The target was a bacterial transcriptional regulator of the ArsR family, from Actinomycetes: MVEARFDAVIHAPLRLRICGLLRPVDGLDFALLRDSLEVSDATLSKHVKTLTAAGYVTSRKAASTERSDGRRIMWLSLTGPGRLAFDGHVRALREIVGTGS

The starting binder was a nanobody (VHH) of 122 residues: QVQLQESGGGLVQAGGSLRLSCAASGNNVRILNMGWYRQAPGKERELVAGITIFGSTKYADSVKGRFTISRDNAKNTVYLQMNSLKPEDTAVYYCAVESARRLPSSGRYTYWGQGTQVTVSS

Modelled complex:
Amino acid sequence: MVEARFDAVIHAPLRLRICGLLRPVDGLDFALLRDSLEVSDATLSKHVKTLTAAGYVTSRKAASTERSDGRRIMWLSLTGPGRLAFDGHVRALREIVGTGS
Amino acid sequence: QVQLQESGGGLVQAGGSLRLSCAASGNNVRILNMGWYRQAPGKERELVAGITIFGSTKYADSVKGRFTISRDNAKNTVYLQMNSLKPEDTAVYYCAVESARRLPSSGRYTYWGQGTQVTVSS
């Protein structure tokens, strides 16, 4: 069980959703994340940059398995520290709202 | 590998209603965005309605105010309530989902249902 630790970087509404979408998977295509969050490229890029600067997210270019045109895509992933920080933040939120210990 | 189970199509008189359902299942995937498309004979497949994992919806102009998309995230099921049906709504309706695999593999995947016929008689 991870220690509860509120994280102000993760707590921003969009960054909380970004981390929540990334947590159970090894990565998401930037465009899929953008479309799921219904934000602009610029808005998503700004928040991803903030998470990357905190050490919580990494990105890489990779070929898409669903694209036939060979264009590379940007994959976003939580880092090990990012996963720990997100889990600690979730626990801190549970303590705030009274649903955990 | 996501499996999609569609139901709810059929024959209905103009002005009537139908409710389509599509349940998504699969190991090691996360279901993100879900939607309904339709294809009438001689026409291209078109988006009818979409819904994000967070509940934001969009609709084709031709169905706004008559159709409602919704989802139950606990069941990974998307619904399309179709009211005030018109003969021009006659088409094969396809469920589509976008998913990501859970750890340890990666990828973005779009999965399509087999389609269910909706026929609206005048």

The site combined helical target residues, including Arg17, Leu21, Leu32, Asp35, Ser36 and Leu37, with the loop from Pro24 to Asp29, the loop residues Glu38 and Glu66, and Trp75 on a strand. Numbering is sequential along each chain and follows no antibody scheme. Substitutions always refer to the binder, and each design was compared with the baseline, the best design up to that point. All structures and binding outcomes here were computed, and none came from an assay.

## Design 1: positions 30 and 32

With Arg30→Lys and Leu32→Ile in CDR1, predicted affinity held. Arg30 had hydrogen-bonded to the backbone of target Gly20 and lain against Leu21 and Pro24. The shorter lysine lost that bond and met target Pro24 and Val25. Ile32 kept leucine's contacts with target Leu28 and Leu32. The starting design remained the baseline.

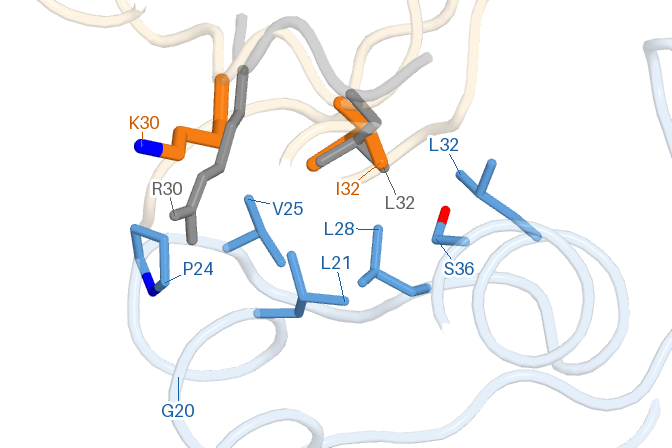
Arg30→Lys and Leu32→Ile near target Gly20, Pro24, Val25, Leu28 and Leu32, with old side chains gray, new ones orange and target residues blue. Throughout, dashed lines are the polar contacts of just the one model drawn; only those that persist from model to model count as bonds in the text.

## Design 2: positions 54 and 103

Phe54→Gln in CDR2 and Leu103→Trp in CDR3 left the modelled complex about as stable as before. Phe54 had rested on target Arg17, Leu21 and Leu37, whereas glutamine hydrogen-bonded to Arg17 and kept Leu37. The large Trp103 left target Asp26 for Arg60, Ala62 and Trp75. The pose shifted, and binder Asn33 lost target Ser36, so gains may have offset losses. Neither substitution was kept.

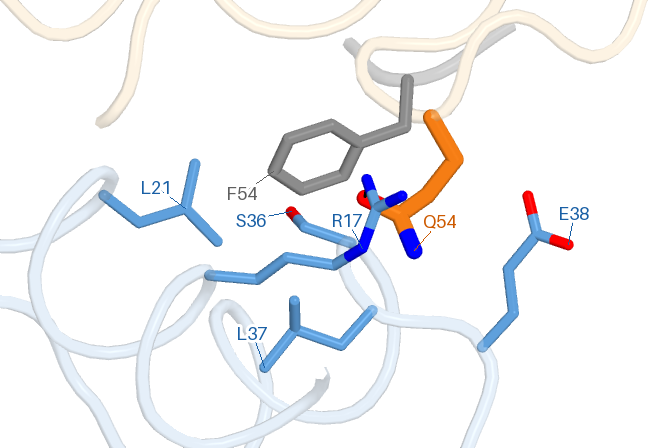
Phe54→Gln beside target Arg17, Leu21 and Leu37.

## Design 3: positions 32 and 103

The prediction for Leu32→Ile with Leu103→Ile was level with the baseline. Ile32 still touched target Leu32 but no longer Leu28, Ile103 only grazed target Asp26, and binder Thr52 lost target Glu38. These thinner contacts carried no evident cost, and the baseline stayed.

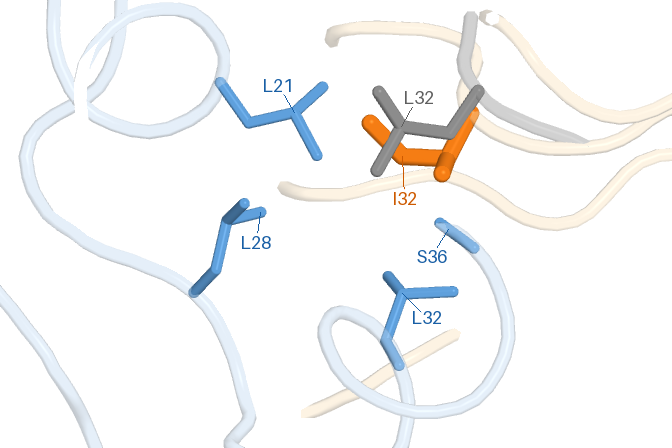
Leu32→Ile near target Leu28 and Leu32.

## Design 4: positions 30 and 104

As a result of Arg30→Met and Pro104→Ser, predicted affinity increased. Methionine gave up the hydrogen bond to target Gly20 but kept Leu21 and Pro24 and added Val25, a nonpolar patch suited to a flexible, uncharged side chain. Pro104 had made no steady contact, and serine just brushed target Asp26. Better packing or a freer CDR3 could have explained the gain, but the substitutions were not separated. Both entered the baseline.

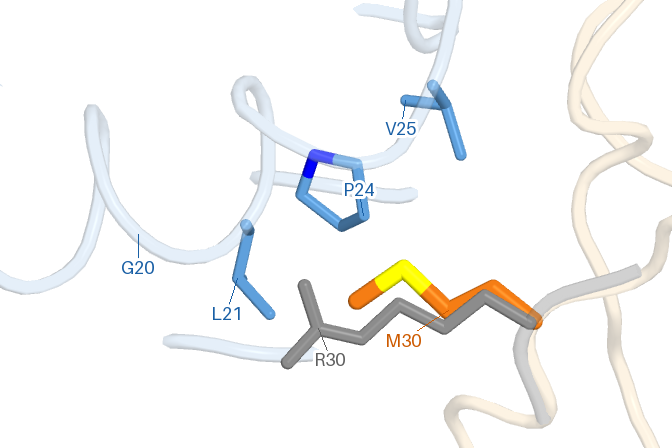
Arg30→Met among target Gly20, Leu21, Pro24 and Val25.

## Design 5: position 110

Thr110→Leu in CDR3 left the computed stability of the complex essentially unchanged. Threonine had only skimmed target Glu66, and leucine found no lasting partner, although binder Met30 gained target Leu28. Position 110 apparently contributed little, and leucine was not retained.

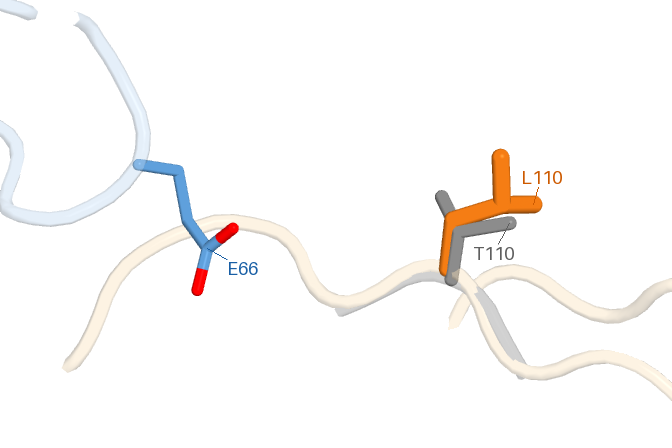
Thr110→Leu near target Glu66.

## Design 6: positions 54 and 102

Phe54→Glu with Arg102→Tyr was predicted to bind far more weakly than the baseline. Phe54 had covered target Arg17, Leu21 and Leu37, while Arg102 had lightly touched target Pro24 and Val25. The variant could not be placed reliably, so its contacts were unknown. A carboxylate beside leucines was plausibly costly, even with Arg17 nearby, but the tyrosine may also have mattered. Both were dropped.

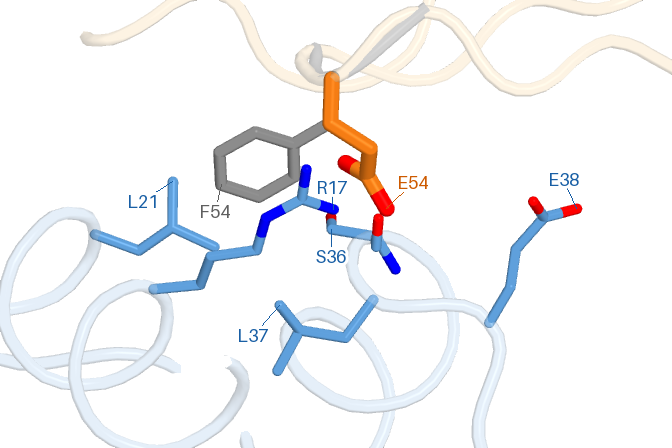
Phe54→Glu, with the variant laid onto the earlier design's pose, near target Arg17, Leu21 and Leu37.

## Design 7: positions 30 and 100

With Met30→Tyr and Ala100→Met, predicted affinity decreased. Met30 had fitted against target Leu21, Pro24 and Val25, and Ala100 in CDR3 had grazed target Val25 and Leu28. No dependable pose emerged. Both substitutions added bulk near the same target loop, so crowding was one possible cause. The baseline stood.

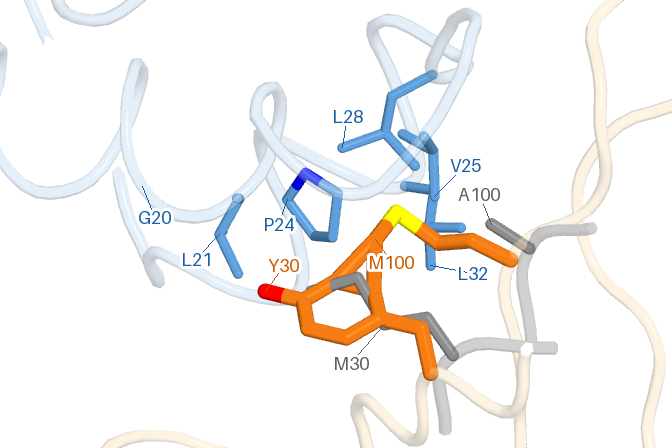
Met30→Tyr and Ala100→Met around target Leu21, Pro24, Val25 and Leu28.

## Design 8: position 98

Glu98→Leu in CDR3 greatly stabilized the modelled complex. Glutamate had lain against target Leu32, while leucine contacted both Leu32 and Asp35. The likely benefit was that a nonpolar side chain replaced a negative charge next to a hydrophobic residue and near an acidic one.

The pose also shifted. Binder Tyr109 settled onto target Leu32, binder Asn33 moved its hydrogen bond to the backbone of target Ser36, and binder Ser56 lost its bond to target Glu38. This design became the baseline.

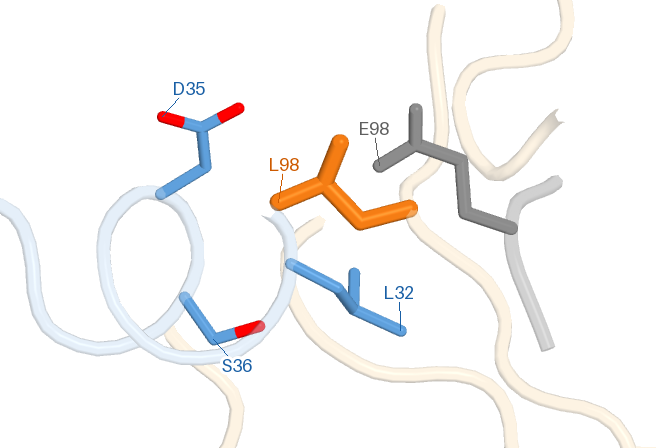
Glu98→Leu beside target Leu32, Asp35 and Ser36.

## Design 9: positions 33 and 54

The prediction placed Asn33→Arg with Phe54→Leu far below the baseline. Asn33 had bonded to the backbone of target Ser36, and Phe54 had lain on target Arg17 and Leu21. The new pose was too uncertain to interpret. Arginine may have been too long for that close bond, or leucine a poor substitute for the ring. Neither was kept.

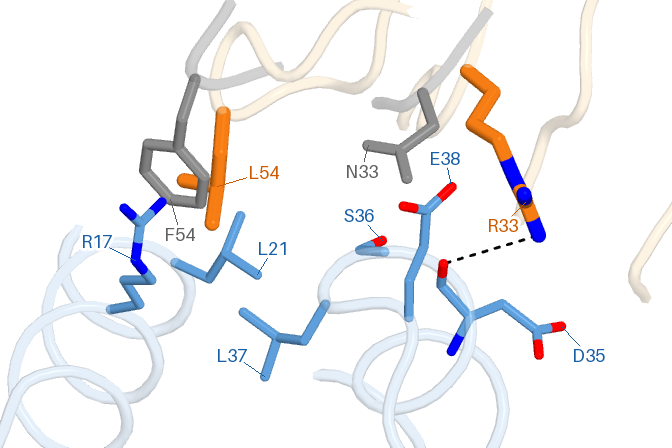
Asn33→Arg and Phe54→Leu near target Arg17, Leu21, Asp35 and Ser36.

## Design 10: positions 33 and 103

As a result of Asn33→Gly and Leu103→Ile, predicted affinity fell sharply, and no reliable pose was found. Glycine removed the side chain that had sat against target Ser36, whereas Leu103 had only brushed target Asp26. Ile103 had been tolerated in design 3, which made Gly33 the likelier cause, although the background had since changed. The baseline was retained.

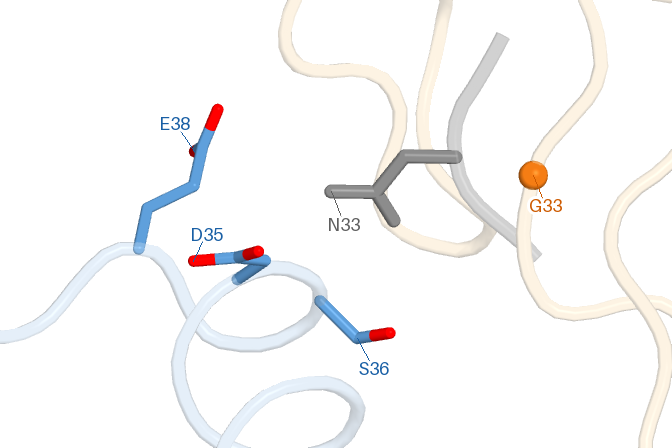
Asn33→Gly near target Asp35, Ser36 and Glu38.

## Design 11: positions 98 and 106

Leu98→Phe with Ser106→Asn strongly destabilized the modelled complex. Phenylalanine kept target Leu32 but lost Asp35. Ser106 had lightly touched target Asp29, Ser64, Glu66, Ile73 and Trp75, while asparagine held none steadily. The pose shifted, separating binder Tyr109 from target Leu32 and breaking the salt bridge from binder Lys58 to target Glu38. Some earlier hydrogen bonds returned but evidently did not compensate. Either larger side chain might have displaced the binder, and both were discarded.

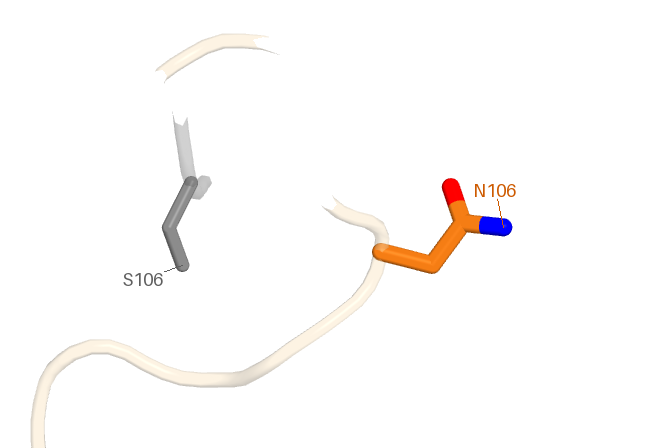
Ser106→Asn, with the old binder laid onto the new pose and no target residue close enough to be drawn.

## Design 12: position 103

Leu103→Arg was predicted to bind about as well as the baseline. Like leucine, arginine made only glancing contact with target Asp26. Opposite charges can attract, but no salt bridge appeared, and the baseline kept leucine.

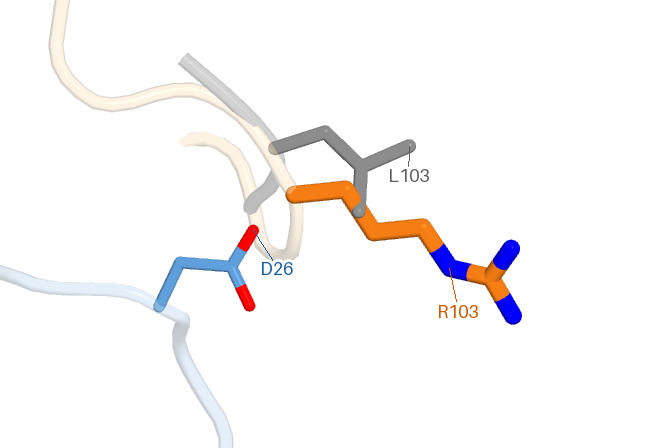
Leu103→Arg near target Asp26.

## Design 13: positions 58 and 101

With Lys58→His and Arg101→Lys, predicted affinity dropped steeply, leaving no trustworthy pose. Lys58 in CDR2 had formed a salt bridge with target Glu38, which the shorter, mostly neutral histidine would struggle to replace. Arg101 had no steady target contact, though it might have supported CDR3. Loss of the bridge was the simpler explanation but was not isolated. Both were rejected.

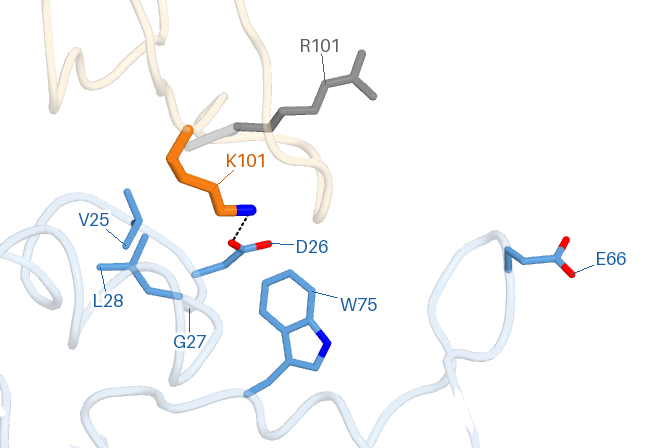
Arg101→Lys near target Val25, Asp26, Leu28, Glu66 and Trp75.

## Design 14: position 54

Phe54→Met alone severely destabilized the predicted complex. The ring had rested on target Arg17 and Leu21, and the methionine variant could not be positioned with confidence. Hydrophobicity alone was apparently insufficient. A flat group against the arginine may have mattered, something that glutamine's planar, hydrogen-bonding amide could have partly supplied in design 2. Phe54 stayed.

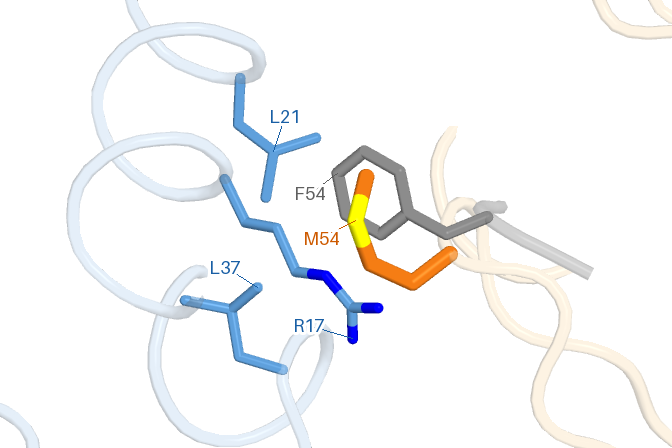
Phe54→Met beside target Arg17, Leu21 and Leu37.

## Design 15: position 109

The prediction put Tyr109→Trp in CDR3 far below the baseline. Tyrosine had packed against target Leu32 and hydrogen-bonded to Asp35. Tryptophan, larger and without a hydroxyl, did neither and merely skimmed target Glu66. Binder Arg108 took up Leu32 and formed a salt bridge with Asp35, but binder Asn33 lost target Ser36. Tyrosine's size and hydroxyl seemed to suit this helix, and it was retained.

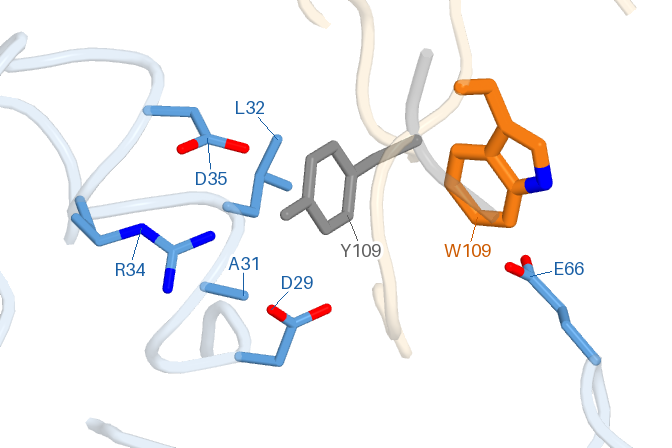
Tyr109→Trp near target Leu32, Asp35 and Glu66.

## Design 16: position 32

As a result of Leu32→Ile, predicted affinity decreased greatly. Binder Leu32 had contacted target Leu32, and the variant gave no reliable pose. Isoleucine had been tolerated in designs 1 and 3, and the contacts did not explain the difference. Perhaps the pose adopted with Leu98 left less room for branching near the backbone. Leucine stayed.

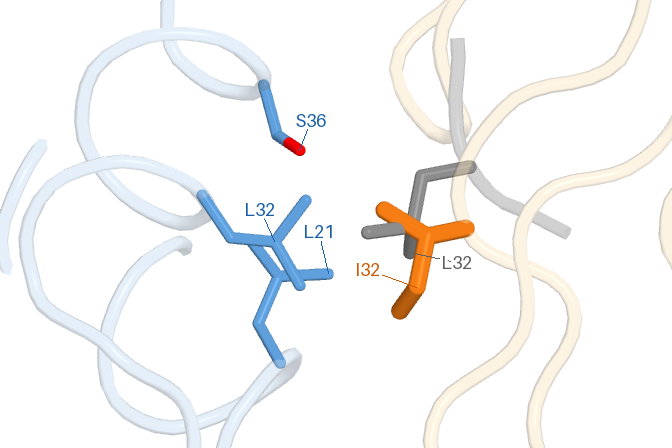
Leu32→Ile near target Leu21, Leu32 and Ser36.

## Design 17: positions 99 and 103

Ser99→Ala with Leu103→Arg stabilized the modelled complex. Alanine, like serine, only grazed target Leu32, but Arg103 now packed against target Asp26, which leucine had merely brushed. Arginine alone had made no difference in design 12, so the gain appeared to need Ala99, by itself or in combination. Removing the hydroxyl may have adjusted the shape of CDR3. Both substitutions joined the baseline.

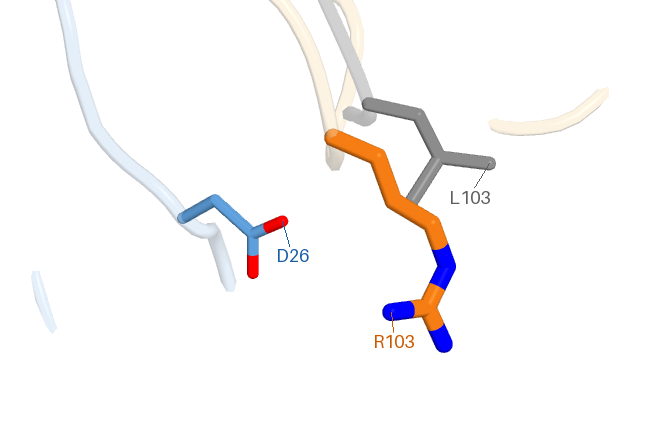
Leu103→Arg beside target Asp26.

## Design 18: positions 54 and 105

Phe54→Arg with Ser105→Asn was predicted to bind far more weakly than the baseline, with no dependable pose. Phe54 had contacted target Arg17, Leu21 and Leu37, so arginine there risked repulsion from Arg17. Ser105 had hydrogen-bonded to target Asp29 and lain against Trp75, where asparagine may have been too large. Either could have been responsible, and neither was kept.

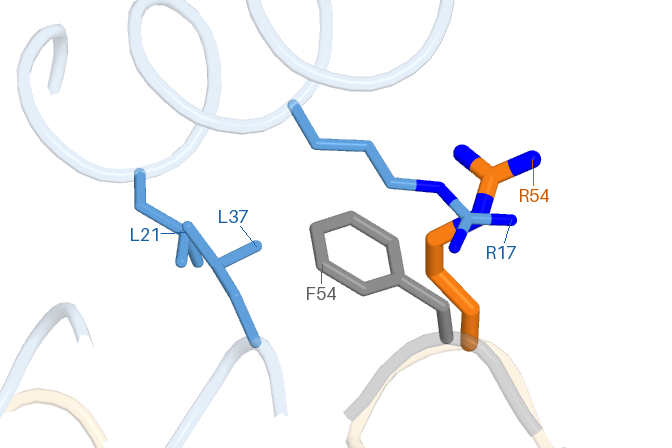
Phe54→Arg, with the variant laid onto the earlier design's pose, near target Arg17, Leu21 and Leu37.

## The resulting binder

Design 17 was the best overall, with a confidently modelled interface and far better predicted binding than the start. It carried Arg30→Met, Glu98→Leu, Ser99→Ala, Leu103→Arg and Pro104→Ser.

Its sequence was: QVQLQESGGGLVQAGGSLRLSCAASGNNVMILNMGWYRQAPGKERELVAGITIFGSTKYADSVKGRFTISRDNAKNTVYLQMNSLKPEDTAVYYCAVLAARRRSSSGRYTYWGQGTQVTVSS

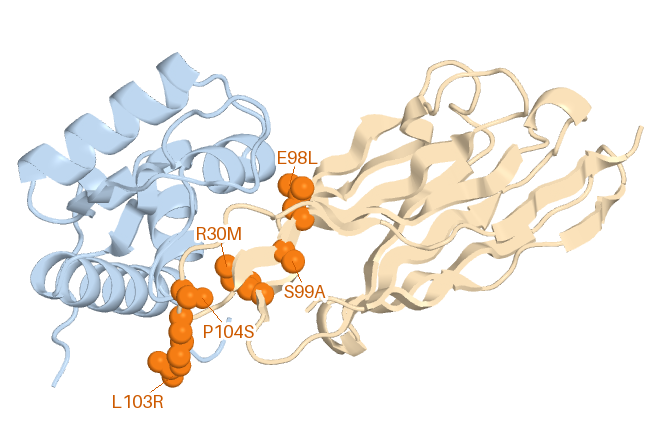
The whole final complex, with the target pale blue, the binder pale orange and the side chains that differ from the start as orange spheres.

The predictions favored nonpolar cover for target Leu32, supplied by binder Leu32, Leu98 and Tyr109, with the tyrosine also bonding to target Asp35. Leucine in place of glutamate at 98 was the clearest single gain. They also favored binder Phe54 against target Arg17, Leu21 and Leu37. On less direct evidence from paired substitutions, they favored binder Met30 on the loop around target Val25, Asn33 at the backbone of target Asp35 and Ser36, Lys58 opposite target Glu38, Ser105 at target Asp29 and Trp75, and Ala99 together with Arg103 near target Asp26.

Once Leu98 was present, even the conservative changes to Ile32, Met54 and Trp109 each carried a large predicted cost. Replacing Asn33 or Lys58, putting a charge at 54, or enlarging Leu98 was also disfavored, though only in pairs. Positions 103 and 110 were more forgiving. Overall, the predictions favored closely fitting hydrophobic side chains at the center, with well-placed polar partners around them.